How does a binder grip a surface where greasy side chains lie among exposed backbone groups? It has to cover the hydrophobic parts while finding hydrogen-bond partners for the polar atoms it takes out of water. That was the problem facing a nanobody against the S4 domain-containing protein YaaA, from the Terrabacteria group. Every structure and outcome here was computed from models of the interface, and none was measured.

The target was this sequence: MQIKIYTGYITLGQLLKFAGLIDTGGQVKEFIAGNSILINGEATEQRGKKIYAGDVVQINKTVFTITR

The nanobody started as this: QVQLVESGGGLVQAGGSLRLSCAASGFTLDNYTVAWFRRAPGKEREFVAAIFMIFGRTYYADSVKGRFTISRDHAKNTVSLQMNSLRPEDTAVYYCAAAQGIPKDIREGDDYNYWGQGTRVTVSA

Numbering ran sequentially along each chain, without an antibody scheme. At the outset, the binder's Phe52, Tyr59, Ile102, Pro103 and Ile106 gathered around Phe18 on a target helix. CDR3 also reached target Lys4, Tyr6 and Thr7, while CDR1 met the target's N-terminus. Each design swapped binder residues in the best sequence so far, which I'll call the reference.

We began in CDR2, where the predicted verdict on p.Arg57Asp was greatly reduced binding. The arginine had hydrogen-bonded to the backbone of target Lys17 and rested against Ala19 and Gly20. With aspartate, the binder could not be placed reliably. A short, negative side chain presumably made a poor substitute for a long hydrogen-bond donor.

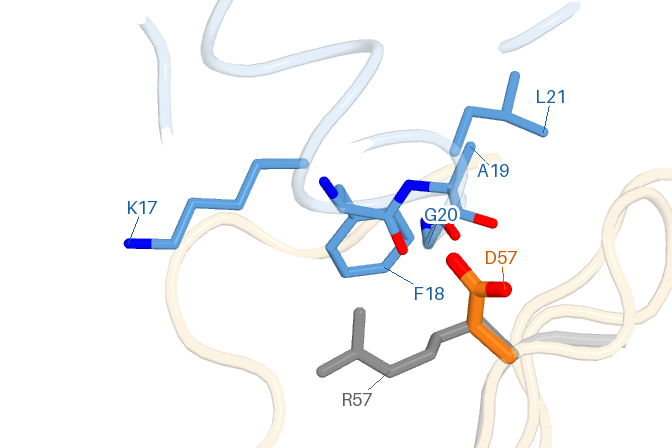
The p.Arg57Asp variant is overlaid on the reference pose, with the old side chain gray, the new one orange and target residues Lys17 to Leu21 blue. Here and below, any dashes link polar atoms that lie close in one sampled model; a bond that most other predictions lack is treated as absent in the text.

Judged against the reference, the design with p.Arg57Val and p.Ile102Phe had a far looser predicted hold. Besides the arginine, it gave up an isoleucine that had touched target Ile3 and Phe18 and shared a backbone hydrogen bond with Lys4. No trustworthy complex emerged, and this design alone could not divide the blame.

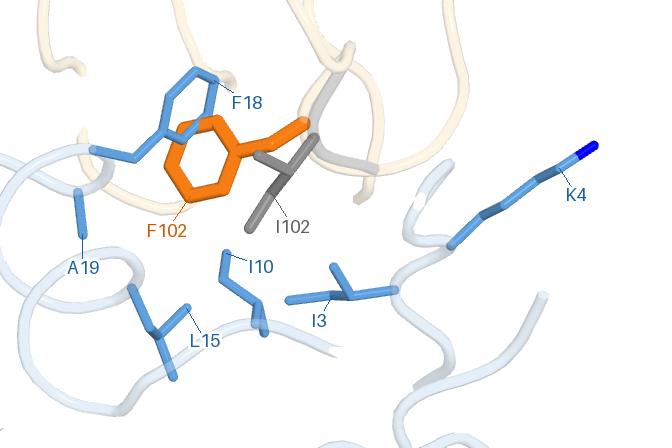
The p.Ile102Phe swap is overlaid on the reference pose near target Ile3, Lys4 and Phe18.

The p.Lys104Arg design was compared with the reference, and its binding was predicted to be better. Both versions of this CDR3 residue lay against target Tyr6 and Thr7. Arginine's flat guanidinium group may have suited the tyrosine ring, though the unchanged partners left that an inference. Arg104 was carried forward.

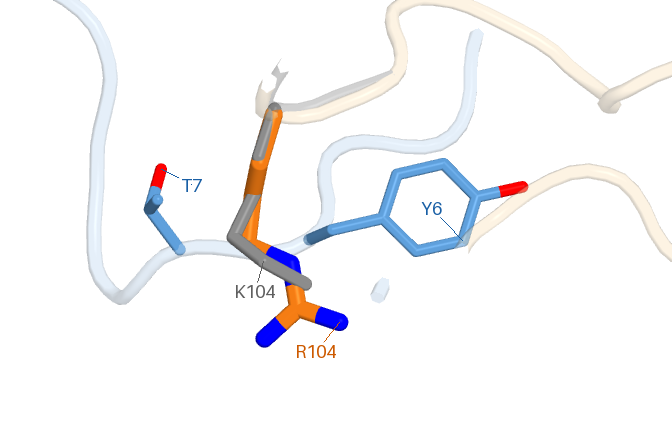
The p.Lys104Arg swap appears beside target Tyr6 and Thr7.

Together, p.Arg57Gly and p.Asn113Ala left the nanobody a stronger predicted binder. Gly57 traded the arginine's contacts for a backbone-to-backbone hydrogen bond with target Ala19. Nearby, binder Tyr59 gained a hydrogen bond to the backbone of target Lys17, and binder Phe55 reached target Ile59. Losing the side chain may have let CDR2 settle closer. Position 113, in CDR3, made no lasting contact in either form, but the pair could not establish which swap mattered. Both entered the reference.

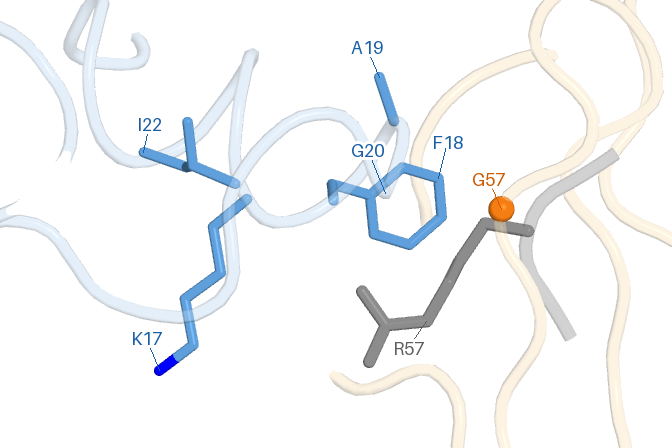
The p.Arg57Gly swap appears with target Lys17 to Gly20 and Ile22.

Now, when it came to p.Gln100Ile, modelled binding got much worse. Like glutamine, isoleucine at this CDR3 position touched target Lys4 and hydrogen-bonded through its backbone to Tyr6. Elsewhere, binder Phe55 lost target Ile59. A branched, nonpolar residue may have fitted poorly here, but the contacts hardly explained so large a drop.

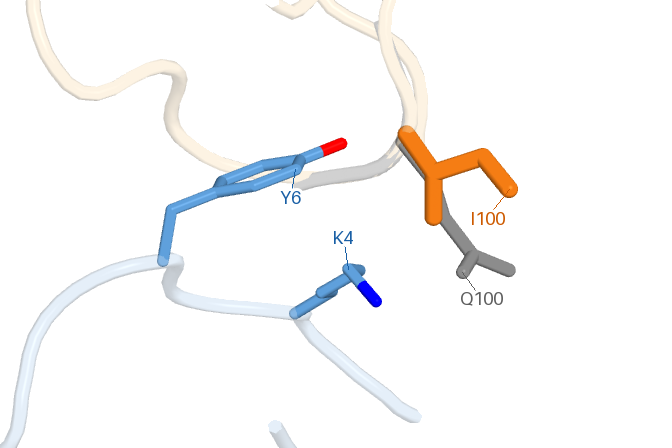
The p.Gln100Ile swap is shown with target Lys4 and Tyr6.

After p.Ala99Ile, the nanobody was expected to bind about as before. Alanine had only grazed target Tyr6, whereas isoleucine leaned against it, and binder Arg104 gained a hydrogen bond to that tyrosine's backbone. However, binder Asp111 lost contact with the same tyrosine, so gains and losses may have cancelled. The reference kept alanine.

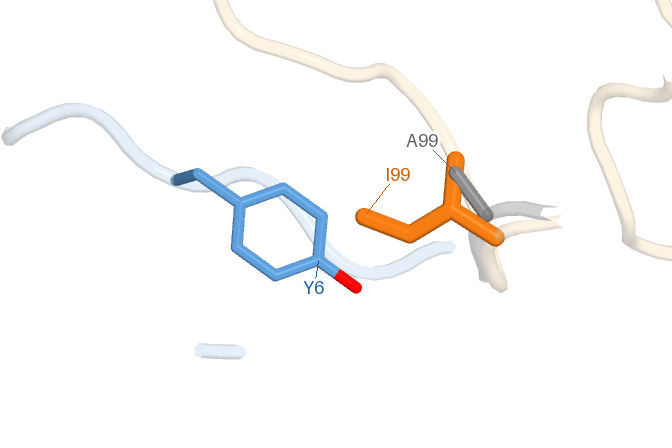
The p.Ala99Ile swap appears next to target Tyr6.

The computed verdict on p.Ile54Pro was improved binding. Proline touched target Met1 and Ile3, just as isoleucine had, so no new partner accounted for the gain. Its ring restricts the backbone, and perhaps it steadied CDR2 while preserving a hydrophobic contact. Pro54 joined the reference.

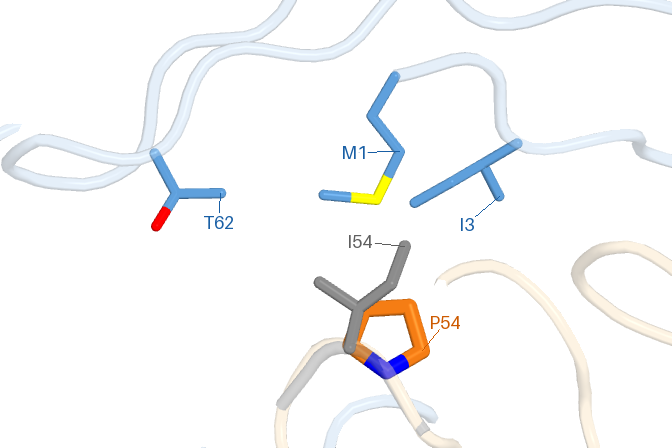
The p.Ile54Pro swap is shown with target Met1, Ile3 and Thr62.

Against that reference, the design with p.Gly57Arg and p.Gln100Pro had a looser predicted hold. Arginine recovered its old contacts at the expense of the backbone bond to target Ala19, while Pro100 kept glutamine's contacts with target Lys4 and Tyr6. The binder's Thr33, Pro54 and Phe55 lost target Phe18, Ile3 and Thr62, respectively. That suggested a shift in seating, which either swap could have caused.

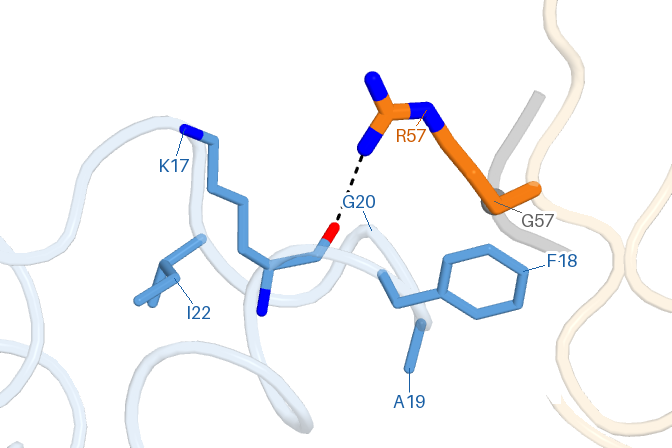
The p.Gly57Arg swap appears with target Lys17 to Gly20 and Ile22.

The design combining p.Pro103Val and p.Asp111Tyr was assessed, and its predicted binding was far worse. Valine still met target Phe18, as proline had. But Tyr111 did not maintain aspartate's contact with target Tyr6, and binder Arg104 lost target Thr7. A more flexible CDR3, the missing contacts, or both could have been responsible.

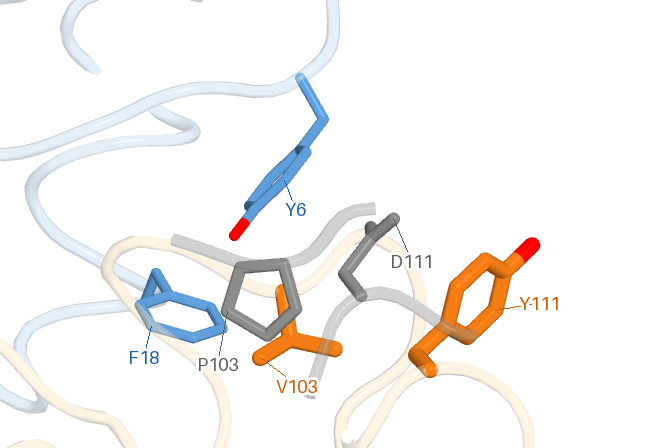
The p.Pro103Val and p.Asp111Tyr swaps are shown with target Tyr6 and Phe18.

On its own, p.Asp111Gly left the nanobody a much weaker binder in the model. Again, position 111 lost its contact with target Tyr6, this time with no second swap involved. I would infer that aspartate helped seat CDR3 against that tyrosine, in a way that neither glycine nor a bulky ring reproduced.

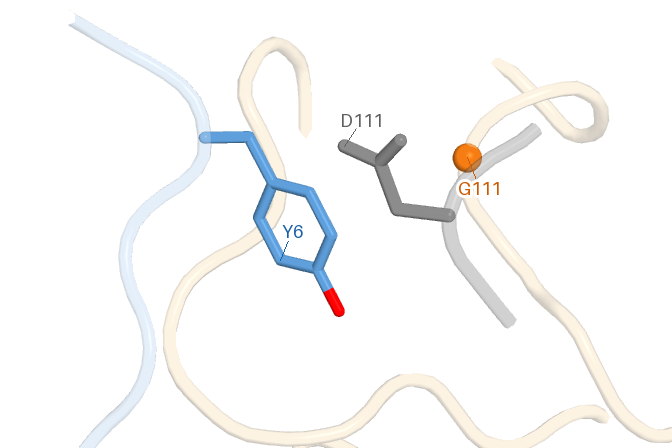
The p.Asp111Gly swap appears with target Tyr6.

When it came to p.Ile102Gly, predicted binding got far worse. Glycine removed the side chain that had bridged target Ile3 and Phe18, and no dependable binding arrangement was found. It could in principle still make the backbone bond to target Lys4, so the missing hydrophobic bulk, perhaps with added flexibility, seemed the likely cause.

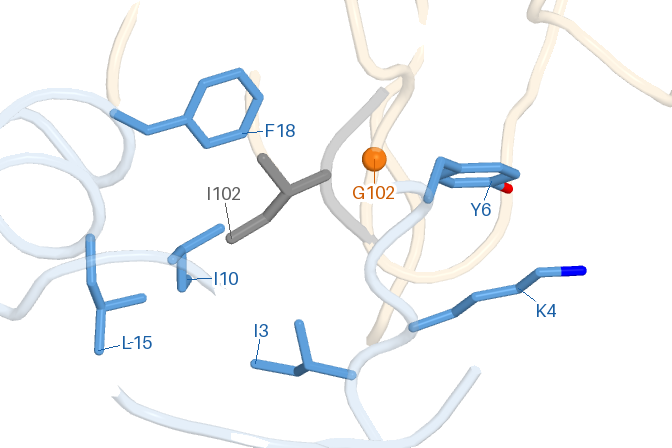
The p.Ile102Gly variant is overlaid on the reference pose near target Ile3, Lys4 and Phe18.

After p.Ile102Phe alone, the nanobody was expected to bind more loosely. The ring kept isoleucine's contacts, including the backbone bond, and also reached target Ile10, Leu15 and Ala19. Yet binder Thr33 and Phe52 lost target Phe18, and binder Pro54 lost target Ile3. The larger residue apparently won its extra contacts by displacing its neighbours.

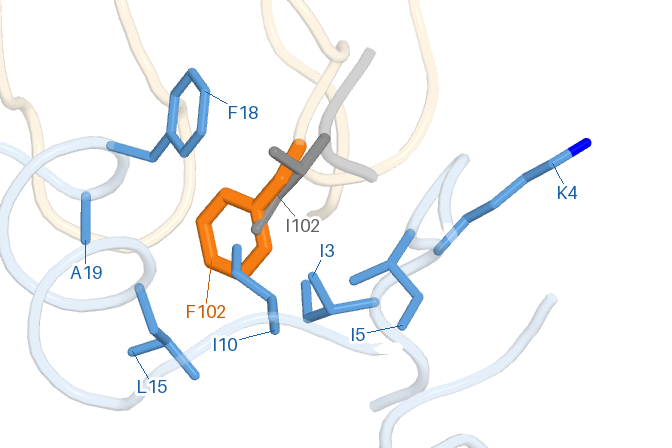
The p.Ile102Phe swap sits among target Ile3, Ile10, Leu15, Phe18 and Ala19.

The predicted verdict on p.Gly57Arg with p.Asp111Gly was sharply reduced binding. The replaced residues had supplied the backbone bond to target Ala19 and a contact with target Tyr6, and the new complex was too uncertain to interpret. Since p.Asp111Gly had been very costly alone, arginine's share remained unclear.

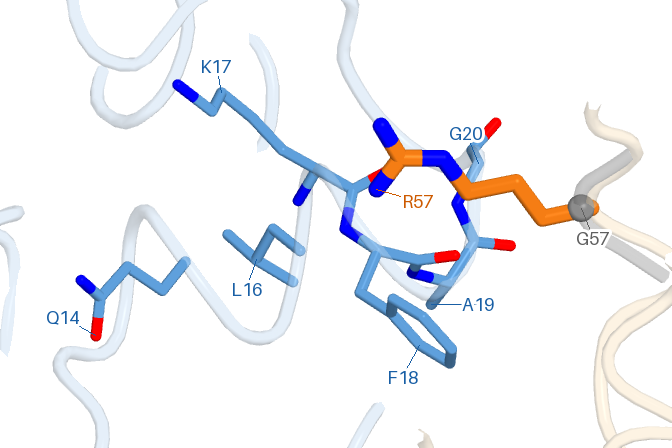
The p.Gly57Arg swap is overlaid on the reference pose near target Lys17 to Gly20.

Judged against the reference, the design with p.Phe52Ile and p.Ile106Tyr had a much looser modelled hold. Ile52 kept target Phe18 and Ala19 but no longer reached Ile3, and Tyr106 only brushed the Phe18 ring that isoleucine had rested against. Binder Tyr59 gained target Gly20 but lost its hydrogen bond to the Phe18 backbone, while binder Asn31 and Thr33 lost target Met1 and Phe18, respectively. The enclosure around that ring seemed to have loosened, though neither swap could be singled out.

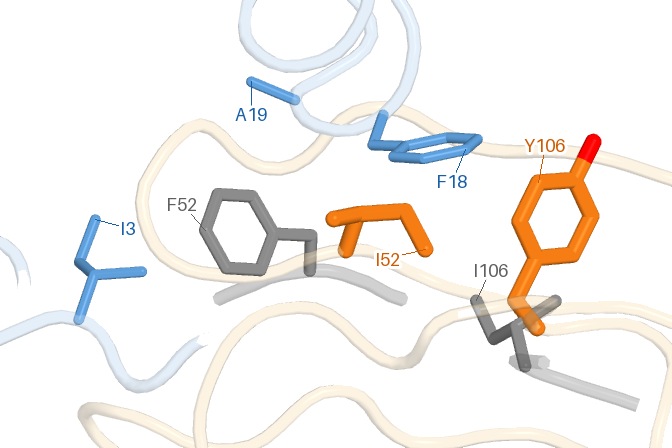
The p.Phe52Ile and p.Ile106Tyr swaps appear with target Ile3, Phe18 and Ala19.

The p.Gly57Leu design was set against the reference, and its computed binding was far worse. Leucine touched target Phe18, Ala19 and Gly20 but forfeited glycine's backbone bond. The binder's Asn31, Thr33 and Phe52 also lost target Met1, Phe18 and Ala19, respectively. Bulk here probably held the loop away, without the compensating hydrogen bond that arginine had offered.

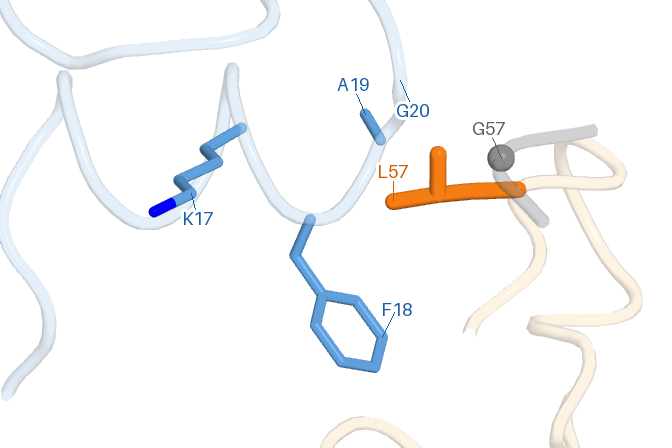
The p.Gly57Leu swap is shown with target Lys17 to Gly20.

The p.Ala113Asn swap left the nanobody an about equally good predicted binder. Neither residue had a steady partner on the target, and the reference kept alanine. Because undoing this half of the earlier pair changed so little, p.Arg57Gly had probably supplied that gain.

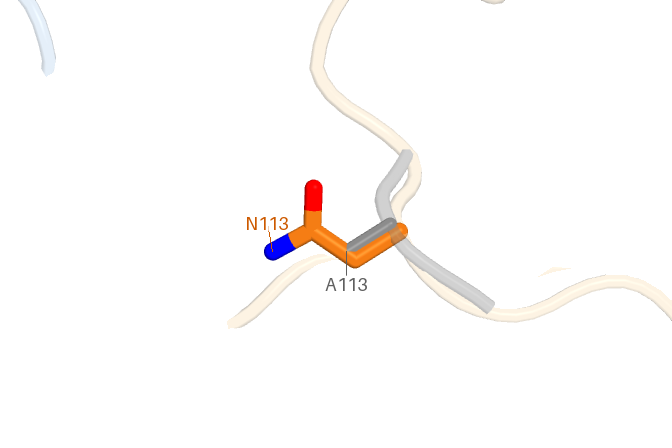
The p.Ala113Asn swap is shown with no target residue close enough to draw.

The best design overall carried p.Ile54Pro, p.Arg57Gly, p.Lys104Arg and p.Asn113Ala. It was predicted to bind far better than the starting nanobody, with a confidently modelled interface.

Its sequence was this: QVQLVESGGGLVQAGGSLRLSCAASGFTLDNYTVAWFRRAPGKEREFVAAIFMPFGGTYYADSVKGRFTISRDHAKNTVSLQMNSLRPEDTAVYYCAAAQGIPRDIREGDDYAYWGQGTRVTVSA

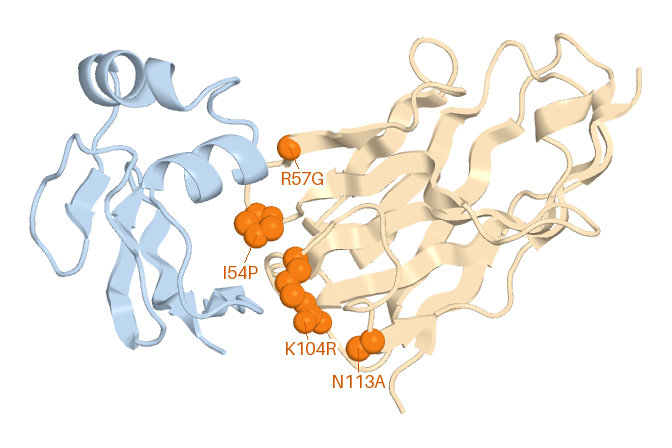
The final complex shows the target in pale blue and the binder in pale orange, with side chains that differ from the start as orange spheres.

So what did this target want? The predictions favored a fitted hydrophobic enclosure for target Phe18, built from binder Thr33, Phe52, Tyr59, Ile102, Pro103 and Ile106, with isoleucine preferred at 102 over both glycine and phenylalanine. In CDR2, they favored proline at 54 and glycine at 57, alongside Tyr59 bonding to the target backbone and Phe55 covering the patch around target Leu21, Ile59 and Phe64. Around target Tyr6, they favored the binder's polar Gln100, Arg104 and Asp111, while the swaps at 99 and 113 made little difference.

They argued against aspartate or leucine at binder position 57, isoleucine at 100, and giving up Asp111. They also warned against adding bulk just to touch more of the target, because a side chain could gain contacts while its neighbours lost theirs.